# Antibody substitutions against an ArsR-family regulator

The target is an ArsR-family transcriptional regulator from Kutzneria sp.

Target sequence: MRMPAEPASLASVTETALSTAEAEELAHVLRAIADPVRLRLLSLIATHPGGQACVYDLSSEFDLTGPTISHHLKVLRAAGLVGTTRDGNRIHHWVVPASLARLSIALAPKESV

Starting antibody Fv, with heavy (H:) and light (L:) chains each numbered sequentially: VH: QVQLVQSGAEVKKPGSSVKVSCKASGYTFTDYDMHWVRQAPGQGLEWMGWILPDEDFYQYNEKFKGRVTITADKSTSTAYMELSSLRSEDTAVYYCAREDDALDYWGQGTTVTVSS VL: DIQMTQSPSSLSASVGDRVTITCKASQNINFFLAWYQQKPGKAPKSLISSADILESGVPSRFSGSGSGTDFTLTISSLQPEDFATYFCQQDLSLPYTFGQGTKVEIK

Modelled complex:
Amino acid sequence: MRMPAEPASLASVTETALSTAEAEELAHVLRAIADPVRLRLLSLIATHPGGQACVYDLSSEFDLTGPTISHHLKVLRAAGLVGTTRDGNRIHHWVVPASLARLSIALAPKESV
Amino acid sequence: QVQLVQSGAEVKKPGSSVKVSCKASGYTFTDYDMHWVRQAPGQGLEWMGWILPDEDFYQYNEKFKGRVTITADKSTSTAYMELSSLRSEDTAVYYCAREDDALDYWGQGTTVTVSS
Amino acid sequence: DIQMTQSPSSLSASVGDRVTITCKASQNINFFLAWYQQKPGKAPKSLISSADILESGVPSRFSGSGSGTDFTLTISSLQPEDFATYFCQQDLSLPYTFGQGTKVEIK
Repeated sequence: MRMPAEPASLASVTETALSTAEAEELAHVLRAIADPVRLRLLSLIATHPGGQACVYDLSSEFDLTGPTISHHLKVLRAAGLVGTTRDGNRIHHWVVPASLARLSIALAPKESV
Repeated sequence: QVQLVQSGAEVKKPGSSVKVSCKASGYTFTDYDMHWVRQAPGQGLEWMGWILPDEDFYQYNEKFKGRVTITADKSTSTAYMELSSLRSEDTAVYYCAREDDALDYWGQGTTVTVSS
Repeated sequence: DIQMTQSPSSLSASVGDRVTITCKASQNINFFLAWYQQKPGKAPKSLISSADILESGVPSRFSGSGSGTDFTLTISSLQPEDFATYFCQQDLSLPYTFGQGTKVEIK
């Protein structure tokens, strides 16, 4: 189930100099994806049939255990990049499109006048 | 059976440091996050930070950043938490805890007393 | 940081009573909430993960419910071994934060 909430904007690197707080917030999000496992997780979730995947679906793609996959998903979730839906005792994950869009906008080149 | 065994109680003076160990057994140490949580006398629980031992990945509660160091030794399946520049308000029981959906196994606790 | 507020701070109950403890988060934490039991001089023990999933070995008289900001731990029939302090904890984001605790005492 998609939540309609407008995500908090991230400050643009190229529009004005970042404050310390703005840099820390952006770095937190960037650290979440600065890892090969987490990049693959995002891609595998986004391309999974139905656009959602649980740890069981994802663990077959890695030589990693369920708890380790859950760790990485928790890092992505904490950064707002992944949402969750429950189906009984299983947690399904999907990539939050607005969060990816915010990150893209934050890093976008400054436009010429 | 999962077991977390912590080092013994410490009495420290203000300004010094303490390093608490947490030896894990009964599971694959590198597969699970290890957390450190403290509890001052008669108080609630306060999260200090975490590490994933295999990745040497860690994050700290900002309250303790600059004073806390969390490490792991994969060869001995032992996690460590070091707190420096100790103050009287750091007097607490310090716990390590493994995470699997929740903090499912806890060490017995290490009492650290900071007094003049 | 996400603040977790429990109520009541303490309660007195008799064996066999139904006990309800509530936990309120300062912002939406979806279902990312755990419950712990702590007896004097002991480490906390995990009871419930993900708001309502009972941990292995925990008696079925314990149950959790809620989502979003409002959560409840229920003990359907209080037993002598259930007199303890109970904590909720959010695990949506770091730092993990705990409620201040609810002490359940013998009436």

All structures and binding outcomes described here come from computational prediction, and none has been measured experimentally.

## H:D31T/L:L92P

H:D31, in CDR-H1, rests against target T65 and forms a backbone hydrogen bond with target T68. L:L92, in CDR-L3, lies against target R77.

Predicted binding is greatly reduced, so the starting antibody remains the working design. The candidate has no reliable modelled placement. Threonine removes a charge and proline restricts the backbone, and either could disturb its loop.

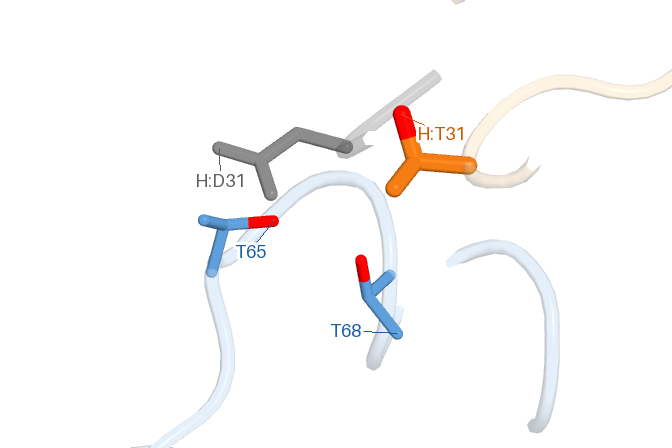
H:D31T beside target T65 and T68, with the old side chain in gray, the new one in orange and target residues in blue. Throughout, dashed lines are the polar contacts of just the one model drawn; the description keeps to bonds found in a majority of the models.

## H:D31L/L:Y96E

Leucine replaces the aspartate beside target T65 and T68, while glutamate replaces L:Y96, a hydrogen-bond partner of target K74.

The calculation strongly disfavors the pair and leaves its binding geometry uncertain. Glutamate could in principle pair with lysine, but it lacks the reach and ring surface of tyrosine. Its effect cannot be separated from that of the leucine.

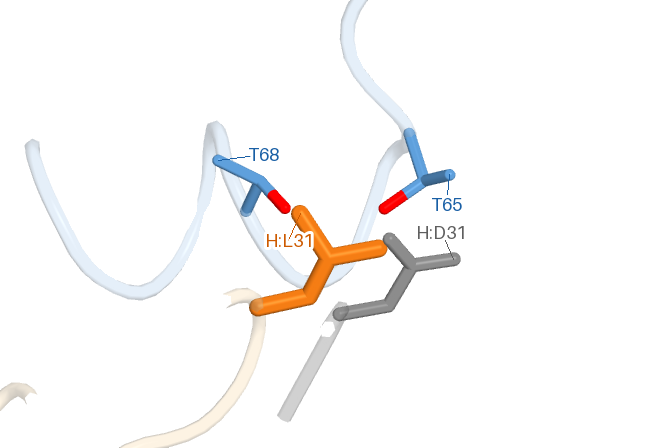
H:D31L with target T65 and T68.

## H:D31L/H:Y32V

Adjacent CDR-H1 residues change together: H:D31, which meets target T65 and T68, and H:Y32, which lies against target P67.

Predicted affinity is much lower, and no dependable complex emerges. Aromatic rings make good partners for proline, so the small valine may leave target P67 poorly covered. Losing the aspartate may also contribute.

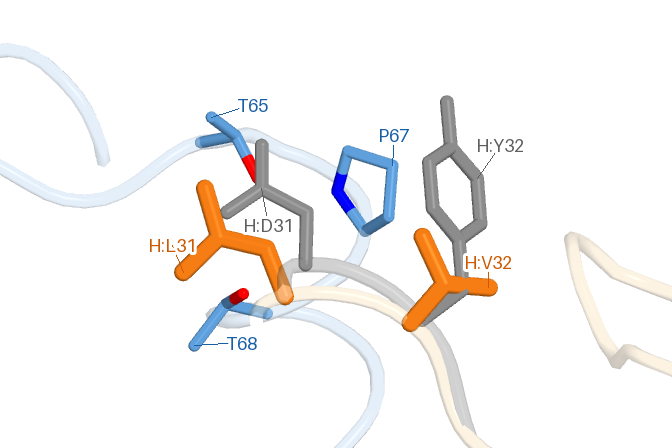
H:D31L/H:Y32V superimposed on the working design's pose, near target T65, P67 and T68.

## H:Y32K/L:D91S

The tyrosine against target P67 becomes lysine. L:D91, joined to target R77 by a backbone hydrogen bond, becomes serine.

This candidate is heavily disfavored by the calculation, and its contacts cannot be assigned. A flexible cation is plausibly a poor substitute for a ring, and both substitutions make the antibody less negative opposite a site rich in basic residues.

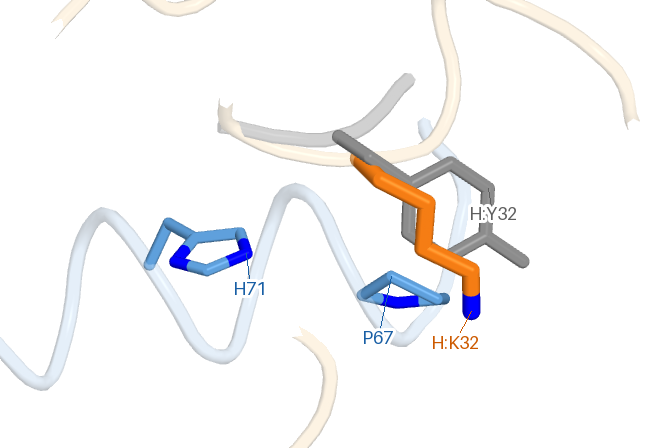
H:Y32K near target P67 and H71.

## L:F32E/L:E55Q

L:F32, in CDR-L1, covers target R77 and T84. L:E55, in CDR-L2, has no consistent contact with the target.

Predicted binding is sharply reduced, with no trustworthy pose. Loss of the phenyl surface is the more obvious suspect, although it is not tested alone. Offering target R77 an acid does not rescue this pair.

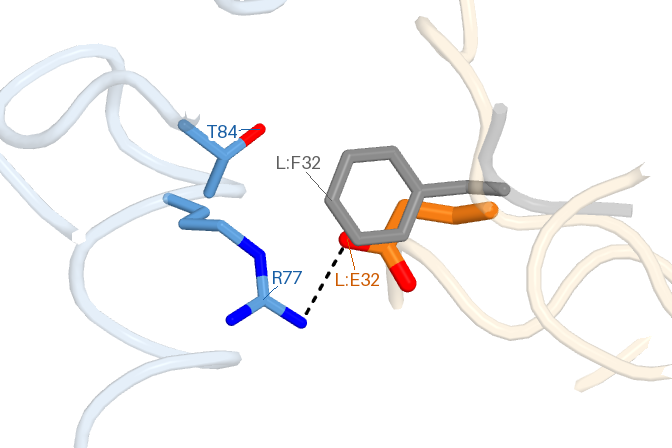
L:F32E beside target R77 and T84.

## H:Y32H/L:F32L

Two aromatic side chains become smaller: H:Y32 at target P67, and L:F32 at target R77 and T84.

The result is a far lower predicted affinity and an unresolved binding mode. Histidine retains a ring and leucine retains hydrophobicity, which suggests that size and shape also matter at one or both positions.

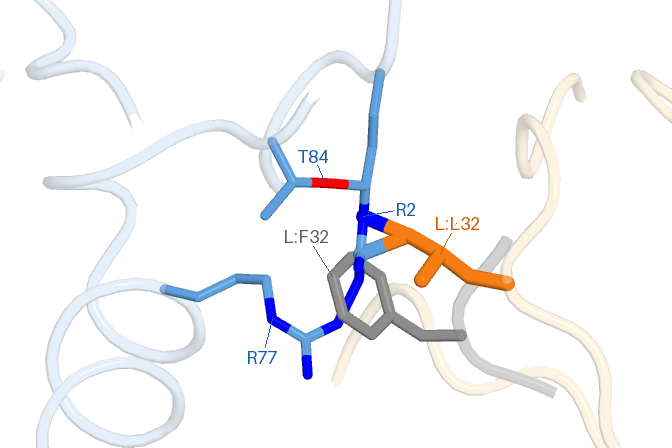
L:F32L with target R2, R77 and T84.

## H:Y32D/L:L92F

Aspartate takes the place of the ring on target P67, and phenylalanine replaces the leucine alongside target R77.

Predicted binding is much reduced. The antibody cannot be placed with confidence, so any explanation is tentative: aspartate offers proline little nonpolar surface, and phenylalanine may crowd CDR-L3.

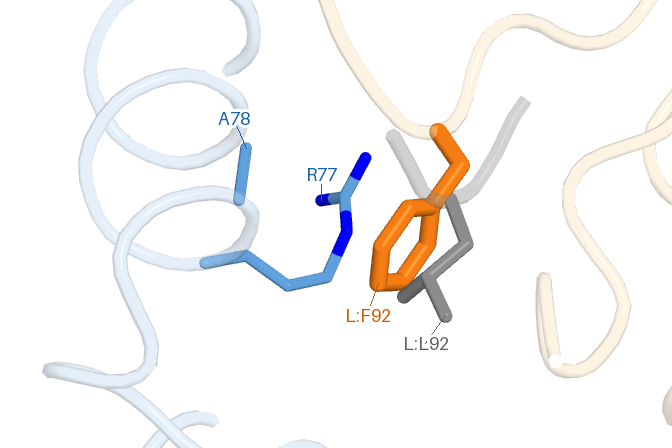
L:L92F near target R77 and A78.

## H:E99P/L:D52G

Both original residues form salt bridges, H:E99 in CDR-H3 with target K74 and L:D52 in CDR-L2 with target R86.

The pair is strongly disfavored by the calculation, which yields no reliable arrangement. Neither replacement can form an ion pair, a likely cost. Proline and glycine may also alter the conformations of their loops.

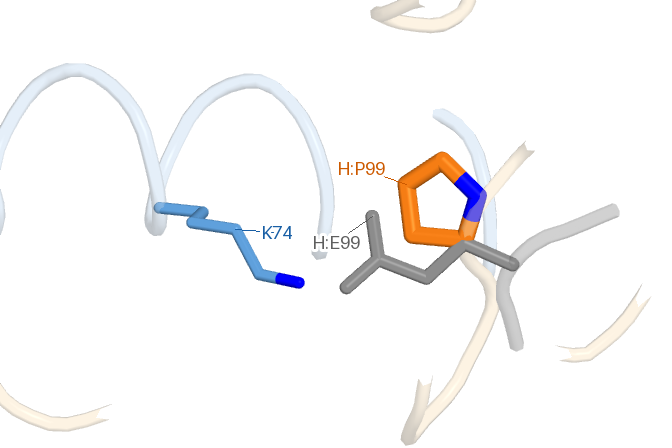
H:E99P with target K74.

## H:D31V/L:L92V

Valine replaces both H:D31, beside target T65 and T68, and L:L92, against target R77.

Predicted affinity is lower, though the loss is smaller than with threonine and proline at these positions. The pose is again uncertain. Valine removes the charge at one site and shortens the side chain at the other, and either could weaken the fit.

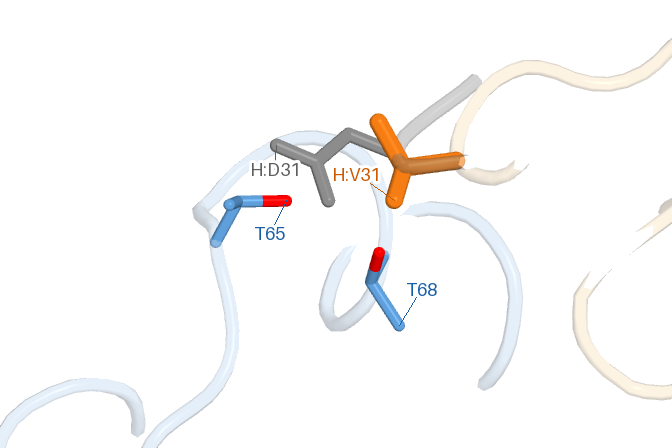
H:D31V beside target T65 and T68.

## L:N30F/L:S50D

L:N30 forms a hydrogen bond with target T84, and L:S50 has a backbone hydrogen bond with target R86.

A large reduction in predicted binding leaves the starting antibody as the working design. No well-defined complex is available to explain it. The ring may be too bulky, or the new acid may repel nearby L:D52.

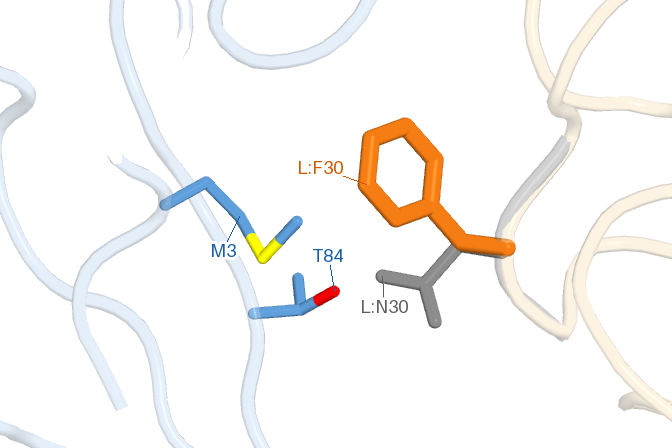
L:N30F overlaid on the working design's pose, with target M3 and T84.

## H:Y32W/H:L52F

Two side chains grow: H:Y32, against target P67, and H:L52, which meets target H71 from CDR-H2.

Predicted binding is improved, and this candidate becomes the working design. H:W32 keeps the proline contact, while H:F52 spans target T68 and H71. Elsewhere, H:E55 gains a salt bridge to target R38, and L:D91 loses its backbone hydrogen bond to target R77. Broader coverage of the target helix by phenylalanine is a plausible benefit, but neither substitution is isolated.

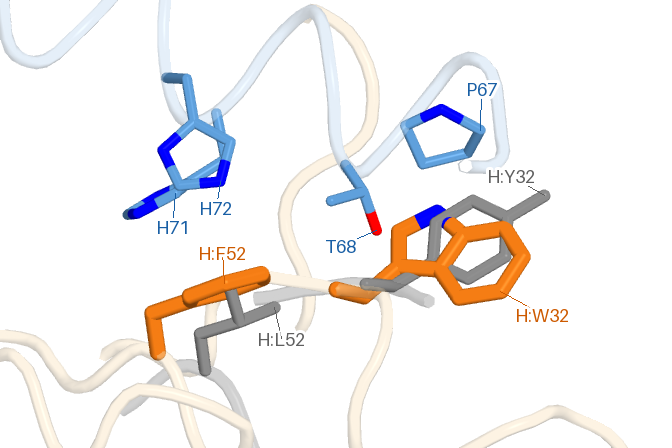
H:Y32W/H:L52F with target P67, T68, H71 and H72.

## L:F31H/L:F32Y

In CDR-L1, L:F31 lies against target R86 and I91, and L:F32 against target R77 and T84.

The calculation disfavors this candidate relative to the new working design, and it is set aside. L:H31 retains target R86 but loses I91. L:Y32 stays against target R77 and exchanges packing on T84 for a hydrogen bond. This patch appears to prefer nonpolar contact to added polarity.

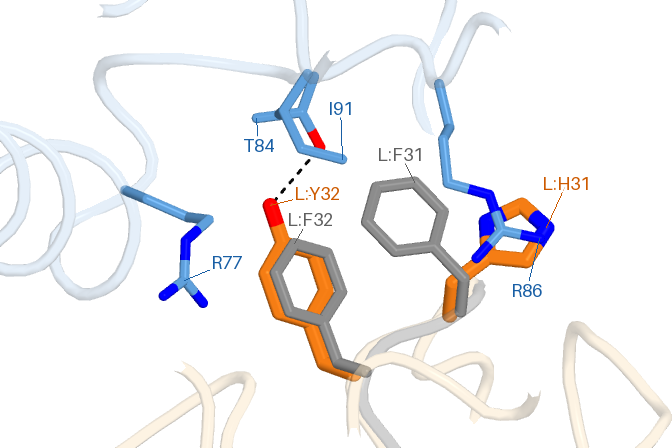
L:F31H/L:F32Y beside target R77, T84, R86 and I91.

## H:W32Y/H:E55D

H:W32, on target P67, reverts to tyrosine. H:E55 shortens by one methylene. As glutamate, it forms a salt bridge with target R38 and a hydrogen bond with target H71, but lies near the like charge of target D35.

Predicted affinity is higher, and both substitutions enter the working design. H:Y32 still covers the proline. H:D55 loses both polar interactions and remains close to target D35, so the contacts do not explain the gain, which could come from either substitution.

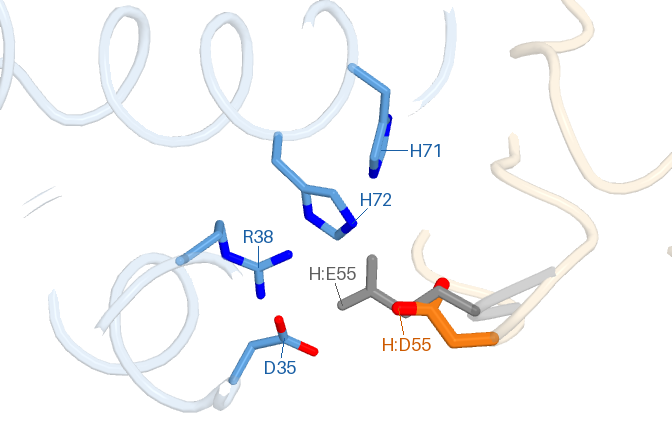
H:E55D among target D35, R38, H71 and H72.

## H:F57L/H:D100N

In the working design, H:F57 of CDR-H2 rests against target R31, R38 and V75. H:D100 of CDR-H3 only grazes target P67.

Predicted binding is reduced, and neither substitution is kept. H:L57 makes only glancing contact with target H71 and V75, while H:N100 remains marginal. The likelier cause is loss of the ring, whose flat face suits arginine side chains.

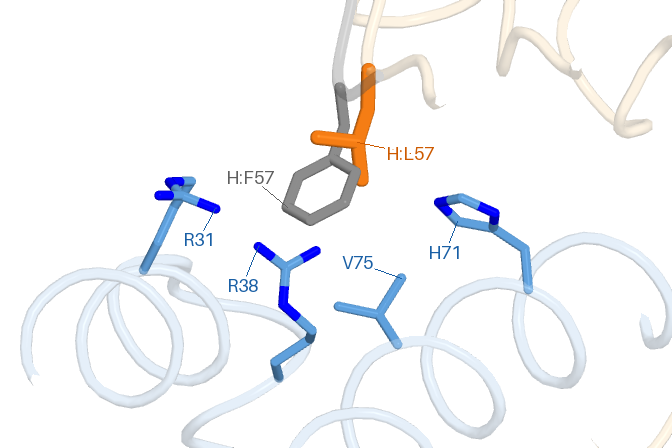
H:F57L with target R31, R38, H71 and V75.

## H:D100N/L:N30L

Both positions are peripheral in the working design. H:D100 brushes target P67, and L:N30 now makes only slight contact with target R2 and T84.

Predicted binding is essentially unchanged, and the working design stands. H:N100 and L:L30 lightly touch target P67 and T84, respectively. Tolerance of H:D100N here supports the inference that H:F57L causes the preceding loss.

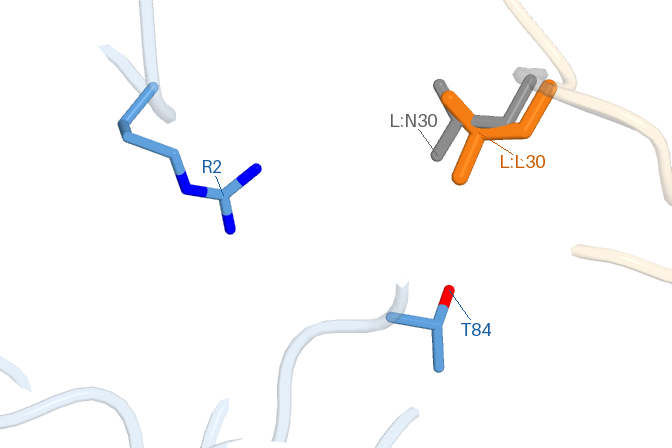
L:N30L near target R2 and T84.

## L:N30L/L:D91Y

Leucine again replaces the asparagine near target R2 and T84. Tyrosine replaces L:D91, which now scarcely reaches target R77.

The calculation is about neutral toward this pair, which is not adopted. L:L30 skims target T84, and L:Y91 finds no lasting partner. Neither original side chain seems essential in this background.

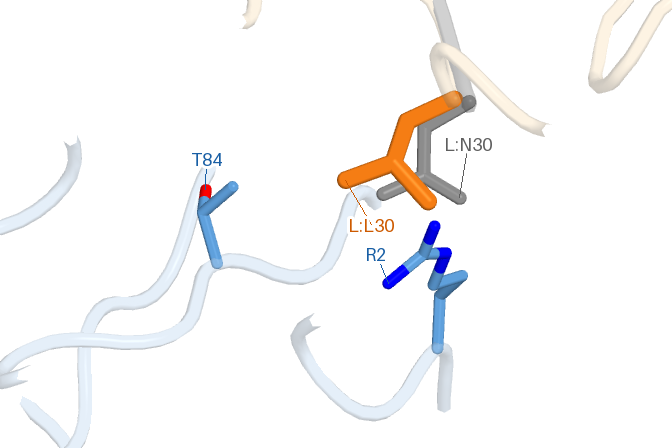
L:N30L in this candidate, with target R2 and T84.

## L:F32Y/L:Y96R

L:F32 covers target R77 and T84, whereas L:Y96 now has only a faint contact with target K74.

Predicted affinity is lower, so the working design is retained. L:Y32 preserves both packing contacts and adds a hydrogen bond to target T84. L:R96 has no steady partner, and H:W50 loses its contact with target K74. Arginine may unsettle the surroundings of that lysine, although L:F32Y occurs in two disfavored candidates and may share the cost.

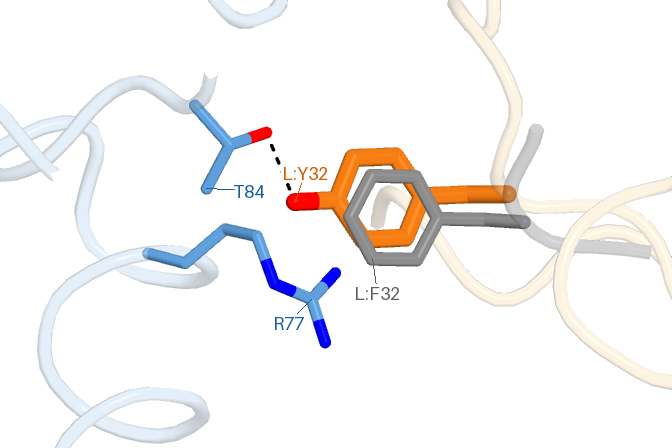
L:F32Y beside target R77 and T84.

## H:D33F/L:S50G

H:D33 lies against target H71, hydrogen-bonds to it and forms a salt bridge with target K74. L:S50 makes a backbone hydrogen bond with target R86.

Predicted binding is greatly reduced, and the pair is dropped. H:F33 contacts target H71, K74 and V75 but loses both polar interactions, while L:G50 preserves the backbone bond. Nearby, H:W50 exchanges target H71 for A78, and H:D31 trades its backbone bond for other hydrogen bonds to target T65 and T68. The likeliest reading is that added packing cannot replace the aspartate's specific pairing.

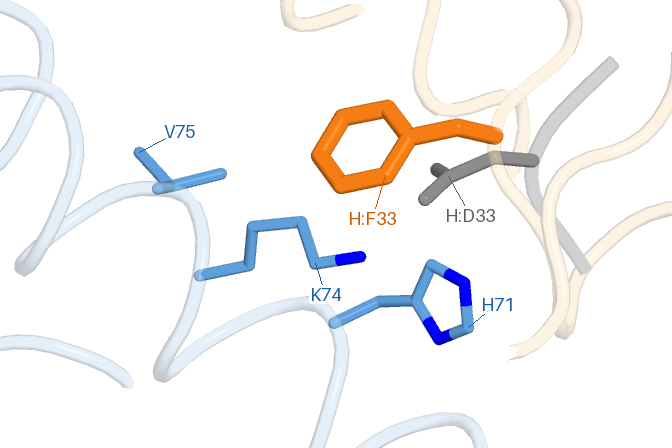
H:D33F with target H71, K74 and V75.

## The resulting design: H:L52F/H:E55D

The best design overall carries H:L52F/H:E55D, with H:Y32 restored. Its predicted binding is greatly improved over the start, and its interface is modelled with moderate confidence.

Final sequence: VH: QVQLVQSGAEVKKPGSSVKVSCKASGYTFTDYDMHWVRQAPGQGLEWMGWIFPDDDFYQYNEKFKGRVTITADKSTSTAYMELSSLRSEDTAVYYCAREDDALDYWGQGTTVTVSS VL: DIQMTQSPSSLSASVGDRVTITCKASQNINFFLAWYQQKPGKAPKSLISSADILESGVPSRFSGSGSGTDFTLTISSLQPEDFATYFCQQDLSLPYTFGQGTKVEIK

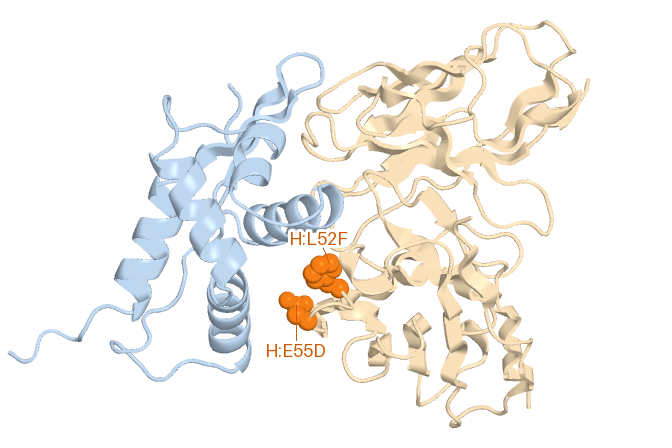
The whole final complex, with the target in pale blue, the antibody in pale orange and the side chains from H:L52F/H:E55D as orange spheres.

## What the target asks of a binder

The predictions favor precisely placed acids surrounded by aromatic rings. H:D33 and H:E99 pair with target K74, H:D33 also engages target H71, and L:D52 pairs with target R86.

Among the rings, tyrosine or tryptophan at H:32 suits target P67. H:F52 covers target T68 and H71, H:W50 meets target H71 and K74, and H:F57 spans target R31, R38 and V75. In the light chain, phenylalanine is preferred at L:31 against target R86 and I91, and at L:32 against target R77 and T84. The favored design also keeps H:D31 and L:L92 and has aspartate at H:55, although that residue's benefit is uncertain. H:100, L:30 and L:91 appear to tolerate some change.

The calculation disfavors candidates that shrink the contacting rings, make the CDR-L1 rings more polar, remove the acids paired with target K74 and R86, or put a charge at L:96. An added hydrogen bond does not guarantee higher predicted affinity. Because every candidate changes two residues, these preferences for individual positions remain inferences.